# A nanobody against arsenate reductase, swap by swap

The target is arsenate reductase from Flammeovirgaceae.

Target sequence: MHKIGDPSTIELYVRKDEYKDKQTIALAKSLGRNVHVHDIGTDAFTKTIWKDILKKLNLTPKELMNKANPYYQKNIRGKDFDSEGWLDVLMHHPFLIKAPIAVWKNKVKLLNSPQDLLKI

Starting nanobody, numbered sequentially along the chain: QVQLQESGGGLVQPGGSLTLSCAASGYIYSNSIMGWFRQAPGKENEGVAAIPSSNGDTTYADSVKGRFTISRDNAKDTVYLRMNSLKPEDTAIYYCASFNFDPEVDWFESYWGQGTQVTVSS

All structures and effects on binding described here are computed predictions, not measurements.

## 1. D57R

Against the starting design, D57R is predicted to make a poorer binder. D57, in CDR2, forms a hydrogen bond involving the backbone with target Q115. The mutant cannot be placed reliably, but a longer side chain of opposite charge may unsettle this contact. The starting design stays.

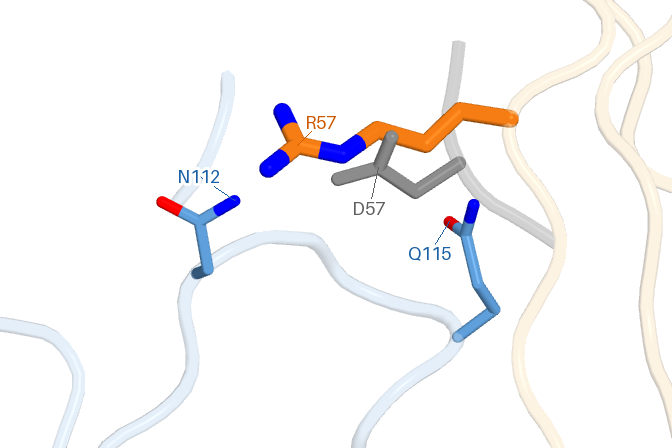
D57R near target N112 and Q115, with the old side chain gray, the new one orange and target residues blue. Only one of the repeated predictions is pictured each time, with dashes for its possible hydrogen bonds; a bond that most other predictions lack is treated as absent in the text.

## 2. P52N/T59N/F101Q

In this binder, P52N/T59N/F101Q sharply reduces predicted binding. In CDR2, P52 grazes target Q115, while T59 rests against target Q115, L118 and K119 and hydrogen-bonds to D116. In CDR3, F101 covers target Y19, K22, Q23 and A26. Three polar amides plausibly sacrifice nonpolar contact, although no clear pose emerges and no single swap can be blamed.

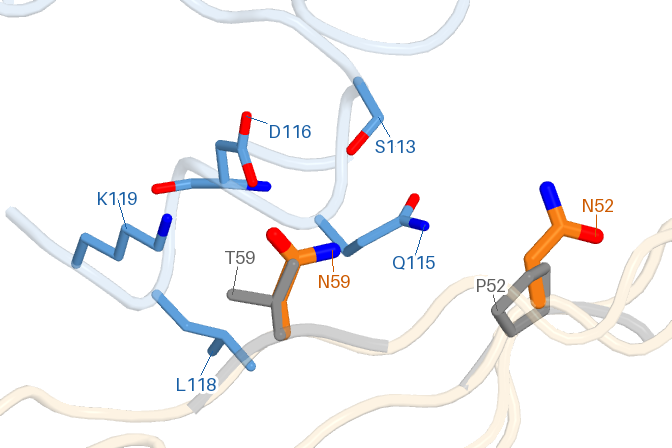
T59N and P52N, overlaid on the earlier pose, near target S113, Q115, D116, L118 and K119.

## 3. P52E

P52E is computed to be unfavorable for binding. It replaces the proline at the edge of target Q115 with a charged side chain, and the mutant's placement is uncertain. A carboxylate may be costly to shield from water here.

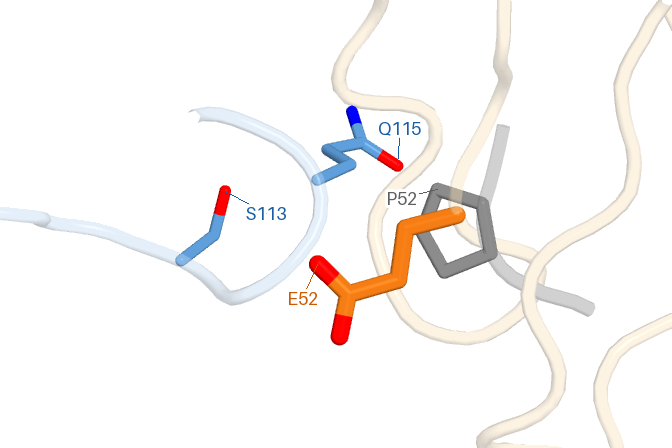
P52E beside target S113 and Q115.

## 4. N31Y/T59H/F108I

With N31Y/T59H/F108I applied, binding is expected to fall steeply. N31, in CDR1, hydrogen-bonds to target Y19, T59 to target D116, and F108, in CDR3, lies against target A26 and S30. Bulky rings replace both small polar residues and may not fit, but without a dependable pose the three effects cannot be separated.

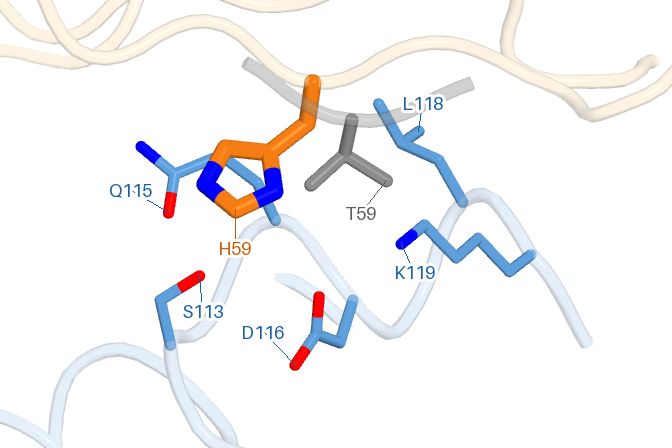
T59H near target S113, Q115, D116, L118 and K119.

## 5. A50I

The binder bearing A50I is predicted to engage the target less tightly than the starting design does. The methyl group of A50, in CDR2, meets target Q115 and L118. Isoleucine suits leucine chemically, so the likelier problem is space, though the model offers no firm pose to confirm crowding.

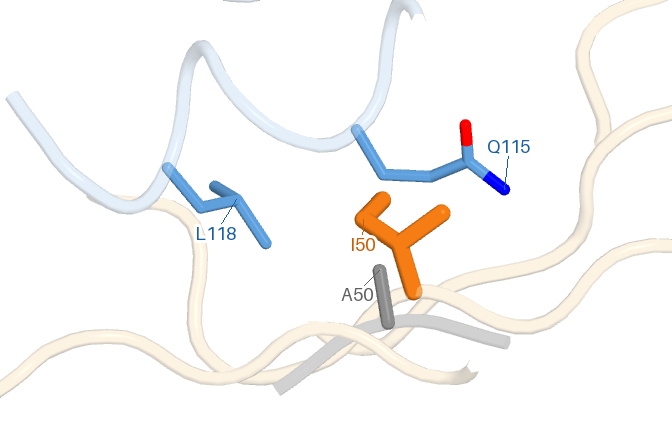
A50I next to target Q115 and L118.

## 6. W107K/F108R/S110N

Against the starting design, W107K/F108R/S110N is predicted to make a better binder. All three swaps lie in CDR3. Position 107 has no lasting target contact before or after. R108 keeps the phenylalanine's contact with target A26, reaches K29 and hydrogen-bonds to S30. N110 also hydrogen-bonds to target S30, which the serine only brushed.

Elsewhere, binder N31 gains a backbone hydrogen bond with target Q23, while binder Y95 and F101 lose contact with target H2 and Y19, respectively. Polar partners for the target's S30 may explain the gain, but the credit belongs to the group. All three swaps are carried forward.

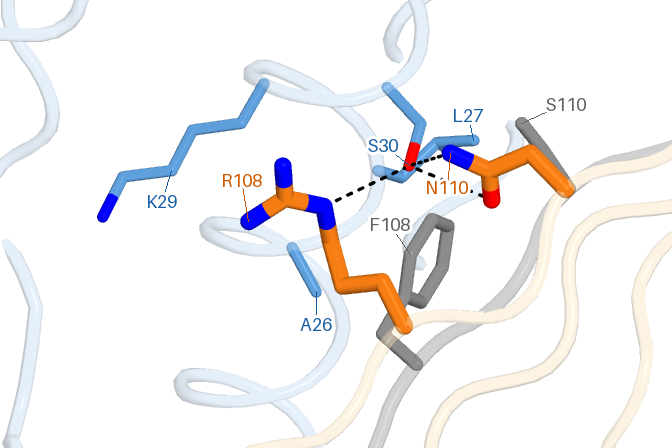
F108R and S110N beside target A26, L27, K29 and S30.

## 7. N31Y/I33L/A50E

In this binder, N31Y/I33L/A50E greatly weakens modelled binding. N31 hydrogen-bonds to target Y19 and Q23, I33 in CDR1 leans on target P114, and A50 now only skims target Q115 and L118. The mutant has no well-defined position. Disturbed hydrogen bonds, altered branching and a charge beside a leucine are all possible causes.

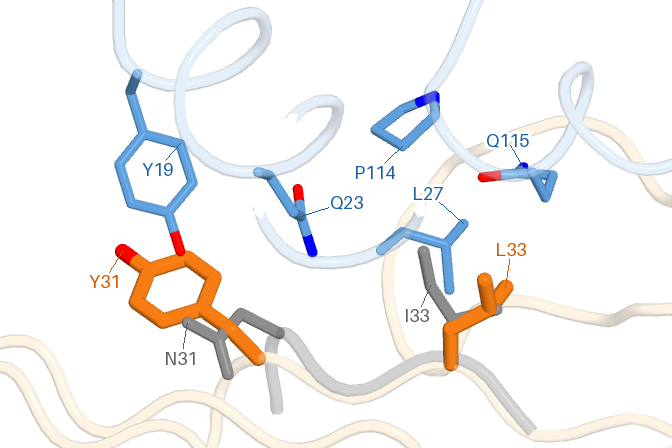
N31Y and I33L, overlaid on the earlier pose, near target Y19, Q23, L27, P114 and Q115.

## 8. D57R

D57R is predicted to be strongly unfavorable for binding in the best design so far. D57 still makes its backbone hydrogen bond with target Q115, and the arginine mutant again fails to settle. The remodelled CDR3 apparently cannot compensate for this change in CDR2.

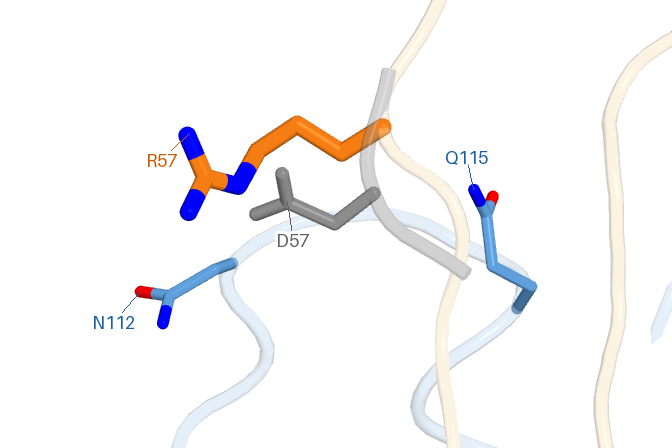
D57R near target N112 and Q115.

## 9. N31E

If N31E is applied, binding is expected to go down. Glutamate still touches target Y19 but forms neither of the asparagine's hydrogen bonds, to Y19 or to Q23. Binder F101 also loses target K22, and binder R108 its hydrogen bond to target S30. The short, neutral amide seems to provide a geometry that the longer acid cannot.

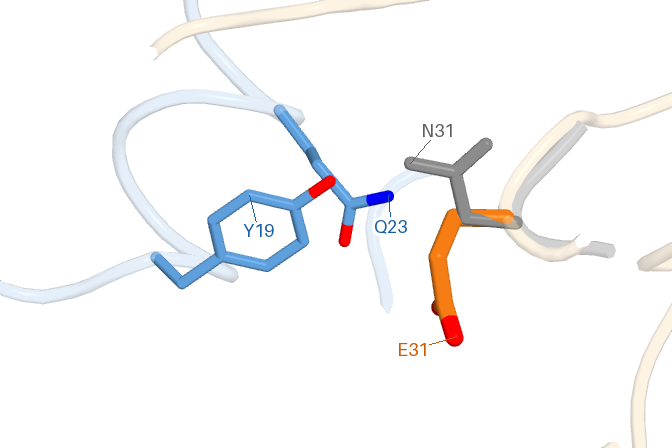
N31E beside target Y19 and Q23.

## 10. P52E/F101L/P103Y

The binder bearing P52E/F101L/P103Y is predicted to hold the target far less tightly than the best design so far. P52 sits against target Q115, F101 against target K22, Q23 and A26, and P103, in CDR3, against target Y19. No trustworthy pose results. P52E was unfavorable alone, and the smaller residue at 101 or the larger one at 103 may add to the loss.

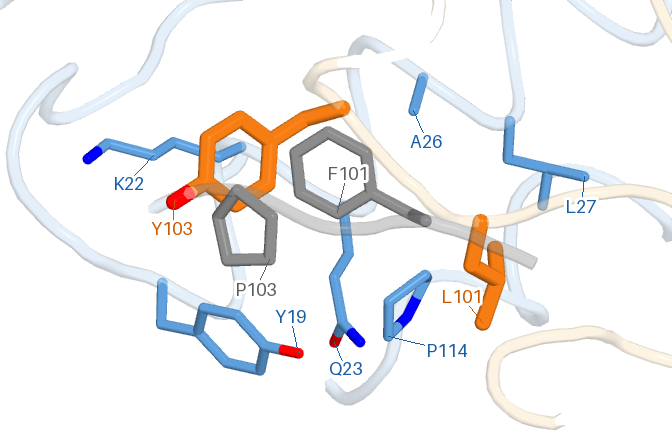
F101L and P103Y near target Y19, K22, Q23, A26, L27 and P114.

## 11. F99P

Against the best design so far, F99P is predicted to make a much poorer binder. F99, in CDR3, lies on target L27, S30 and L31, a largely hydrophobic stretch of helix. Proline lacks the ring's reach and restricts the backbone. Either could explain the loss, since the mutant's placement is unresolved.

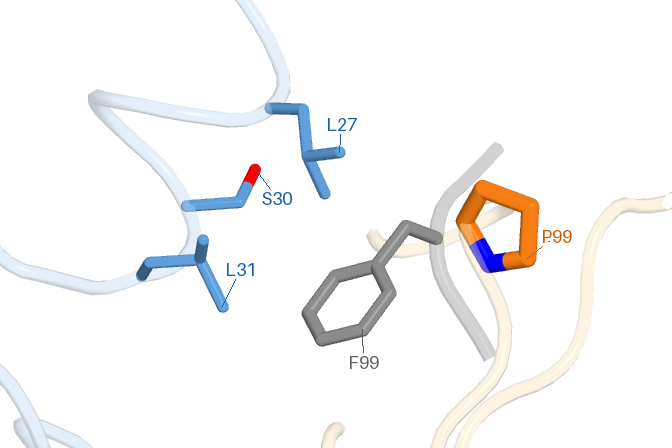
F99P, overlaid on the earlier pose, near target L27, S30 and L31.

## 12. F101R

In this binder, F101R severely reduces predicted binding. The phenyl ring lies across target K22, Q23 and A26. Arginine would trade that flat, nonpolar face for a flexible chain with a positive charge near the target's lysine. This is a plausible mismatch, though no reliable pose shows it.

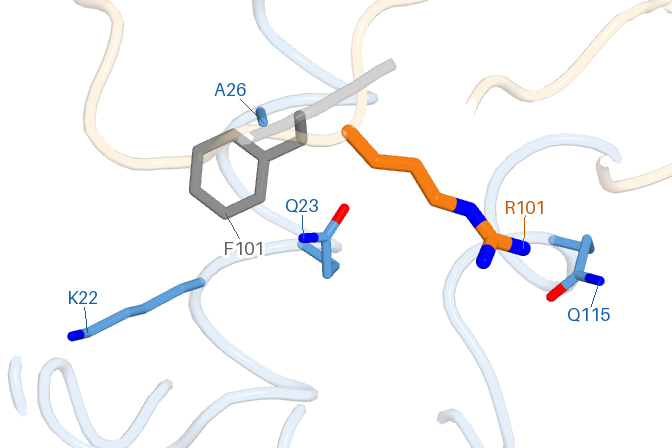
F101R near target K22, Q23, A26 and Q115.

## 13. A50I/G56T/D57Y

A50I/G56T/D57Y is computed to be highly unfavorable for binding. A50 lightly touches target Q115 and L118, G56 has no persistent contact, and D57 makes the backbone hydrogen bond with target Q115. Every swap adds bulk to CDR2, and the mutant finds no convincing position. A50I was unfavorable alone, but the other two contributions are unknown.

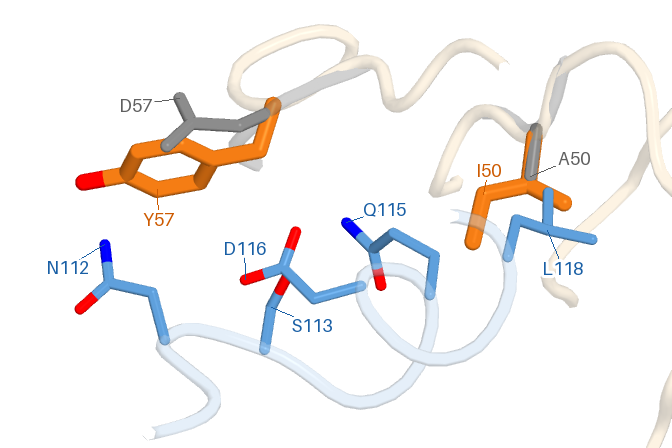
D57Y and A50I, overlaid on the earlier pose, near target N112, S113, Q115, D116 and L118.

## 14. P52L

With P52L applied, binding is expected to go up. Proline rested on target Q115 alone, whereas leucine lightly touches Q23, S113, P114 and Q115. Its neighbors also engage more: binder A50 settles against target Q115, D57 gains a hydrogen bond to target S113, and T59 nestles against target D116. An uncharged, nonpolar side chain may help seat CDR2 where glutamate could not. P52L is kept.

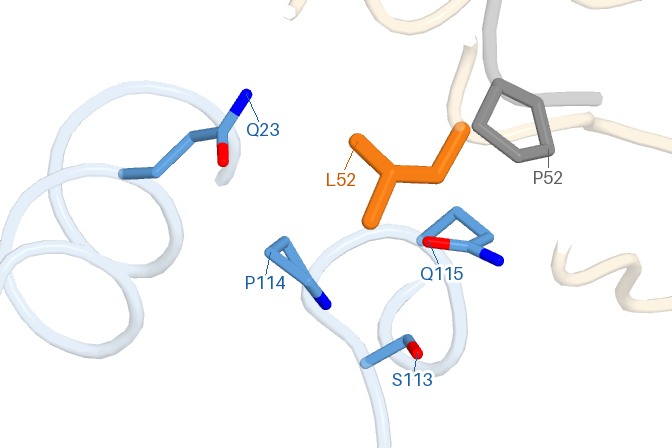
P52L among target Q23, S113, P114 and Q115.

## 15. R108F

The binder bearing R108F is predicted to engage the target much less tightly than the best design so far. Arginine lies along target A26 and K29, but the restored phenylalanine meets Q23, A26 and L27, and the binder shifts. Some contacts appear, including binder F99 with target L118, while framework F37 and N45 lose target L31 and I4. This isolated reversal suggests that R108 helps maintain the favored pose.

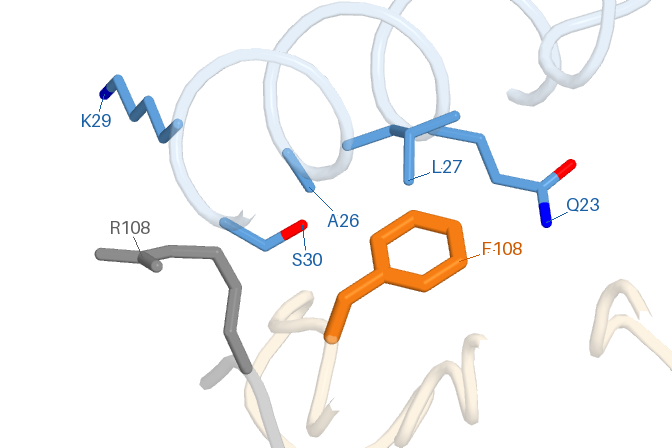
R108F near target Q23, A26, L27, K29 and S30.

## 16. D57R

Against the best design so far, D57R is predicted to make a far poorer binder. The aspartate's hydrogen bonds with target S113 and Q115 disappear, and arginine lands on target A26 in a shifted pose. Binder N31 loses its bond to target Q23, and I33 leaves target Q23 and P114. D57 therefore appears to help anchor CDR2.

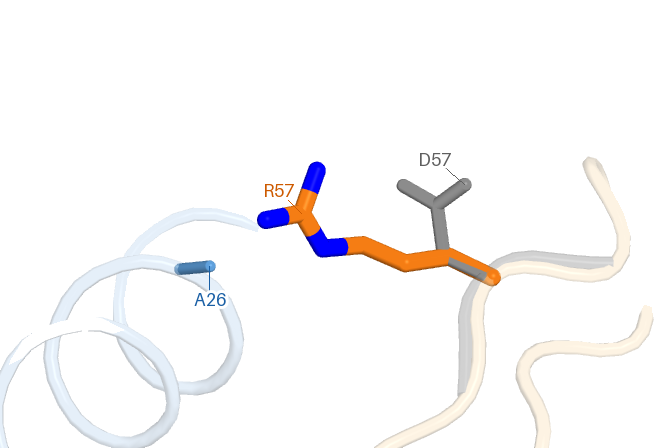
D57R near target A26, with the old binder overlaid on the new pose.

## 17. P103S

In this binder, P103S boosts predicted binding. Serine touches target Y19 just as proline did, and binder F101 regains its contact with that tyrosine. A more flexible CDR3 backbone may let the phenyl ring settle better. P103S is retained.

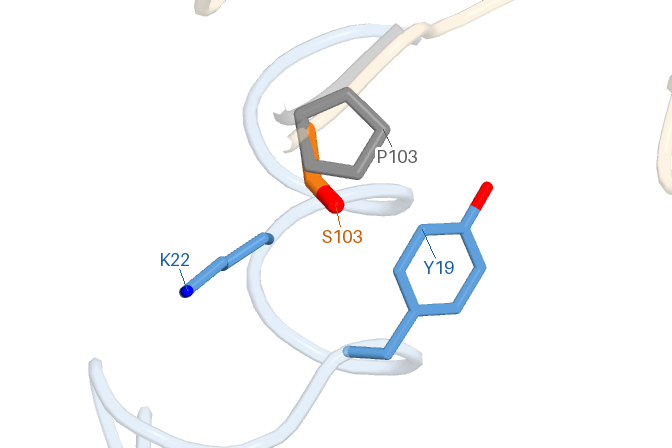
P103S near target Y19 and K22.

## 18. D57R/N100Y/S103P

D57R/N100Y/S103P is predicted to be very unfavorable for binding, and the binder adopts a different pose. Position 57 loses its hydrogen bonds with target S113 and Q115 and finds no stable partner. Position 100, in CDR3, has none before or after. Position 103 leaves target Y19 and merely grazes target G32. Both R57 and P103 fared worse in single comparisons, so the effect of N100Y remains unknown.

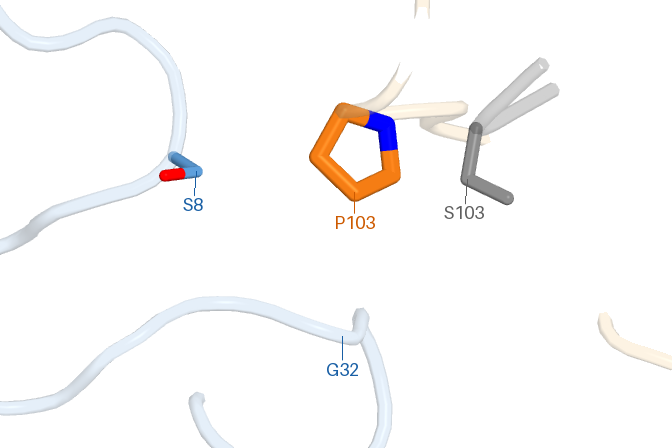
S103P, with the old binder overlaid on the new pose, shown with target S8 and G32.

## What this target wants from a binder

The best design overall is mutant 17, carrying P52L/P103S/W107K/F108R/S110N. Its predicted binding is far better than that of the starting design, with moderate confidence in the interface.

Final sequence: QVQLQESGGGLVQPGGSLTLSCAASGYIYSNSIMGWFRQAPGKENEGVAAILSSNGDTTYADSVKGRFTISRDNAKDTVYLRMNSLKPEDTAIYYCASFNFDSEVDKRENYWGQGTQVTVSS

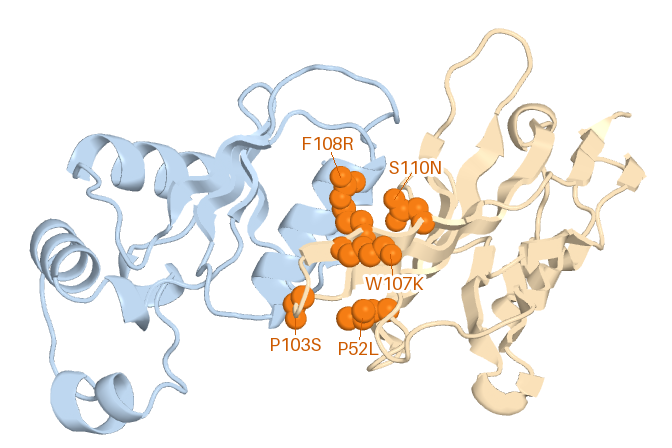
The final complex, with the target pale blue, the binder pale orange and the side chains that differ from the start as orange spheres.

Along the target helix from Y19 to L31, the predictions favor aromatic rings with polar residues around them. Binder F99 covers target L27 and L31, and F101 spans target Y19 to A26. A short amide at binder 31 supplies hydrogen bonds, serine is preferred to proline at 103, and arginine to phenylalanine at 108. N110 hydrogen-bonds to target S30, though it was never tested alone.

Around target S113 to K119, they favor a small residue at binder 50, a nonpolar leucine at 52 and aspartate at 57. Binder I33 and T59 also contact this region, while framework F37 meets target I4, L31 and L118, and framework D62 forms a salt bridge with target K119. The individual importance of these four is untested.

The predictions argue against extra bulk at binder 50, glutamate at 31 or 52, arginine at 57 or 101, and proline at 99.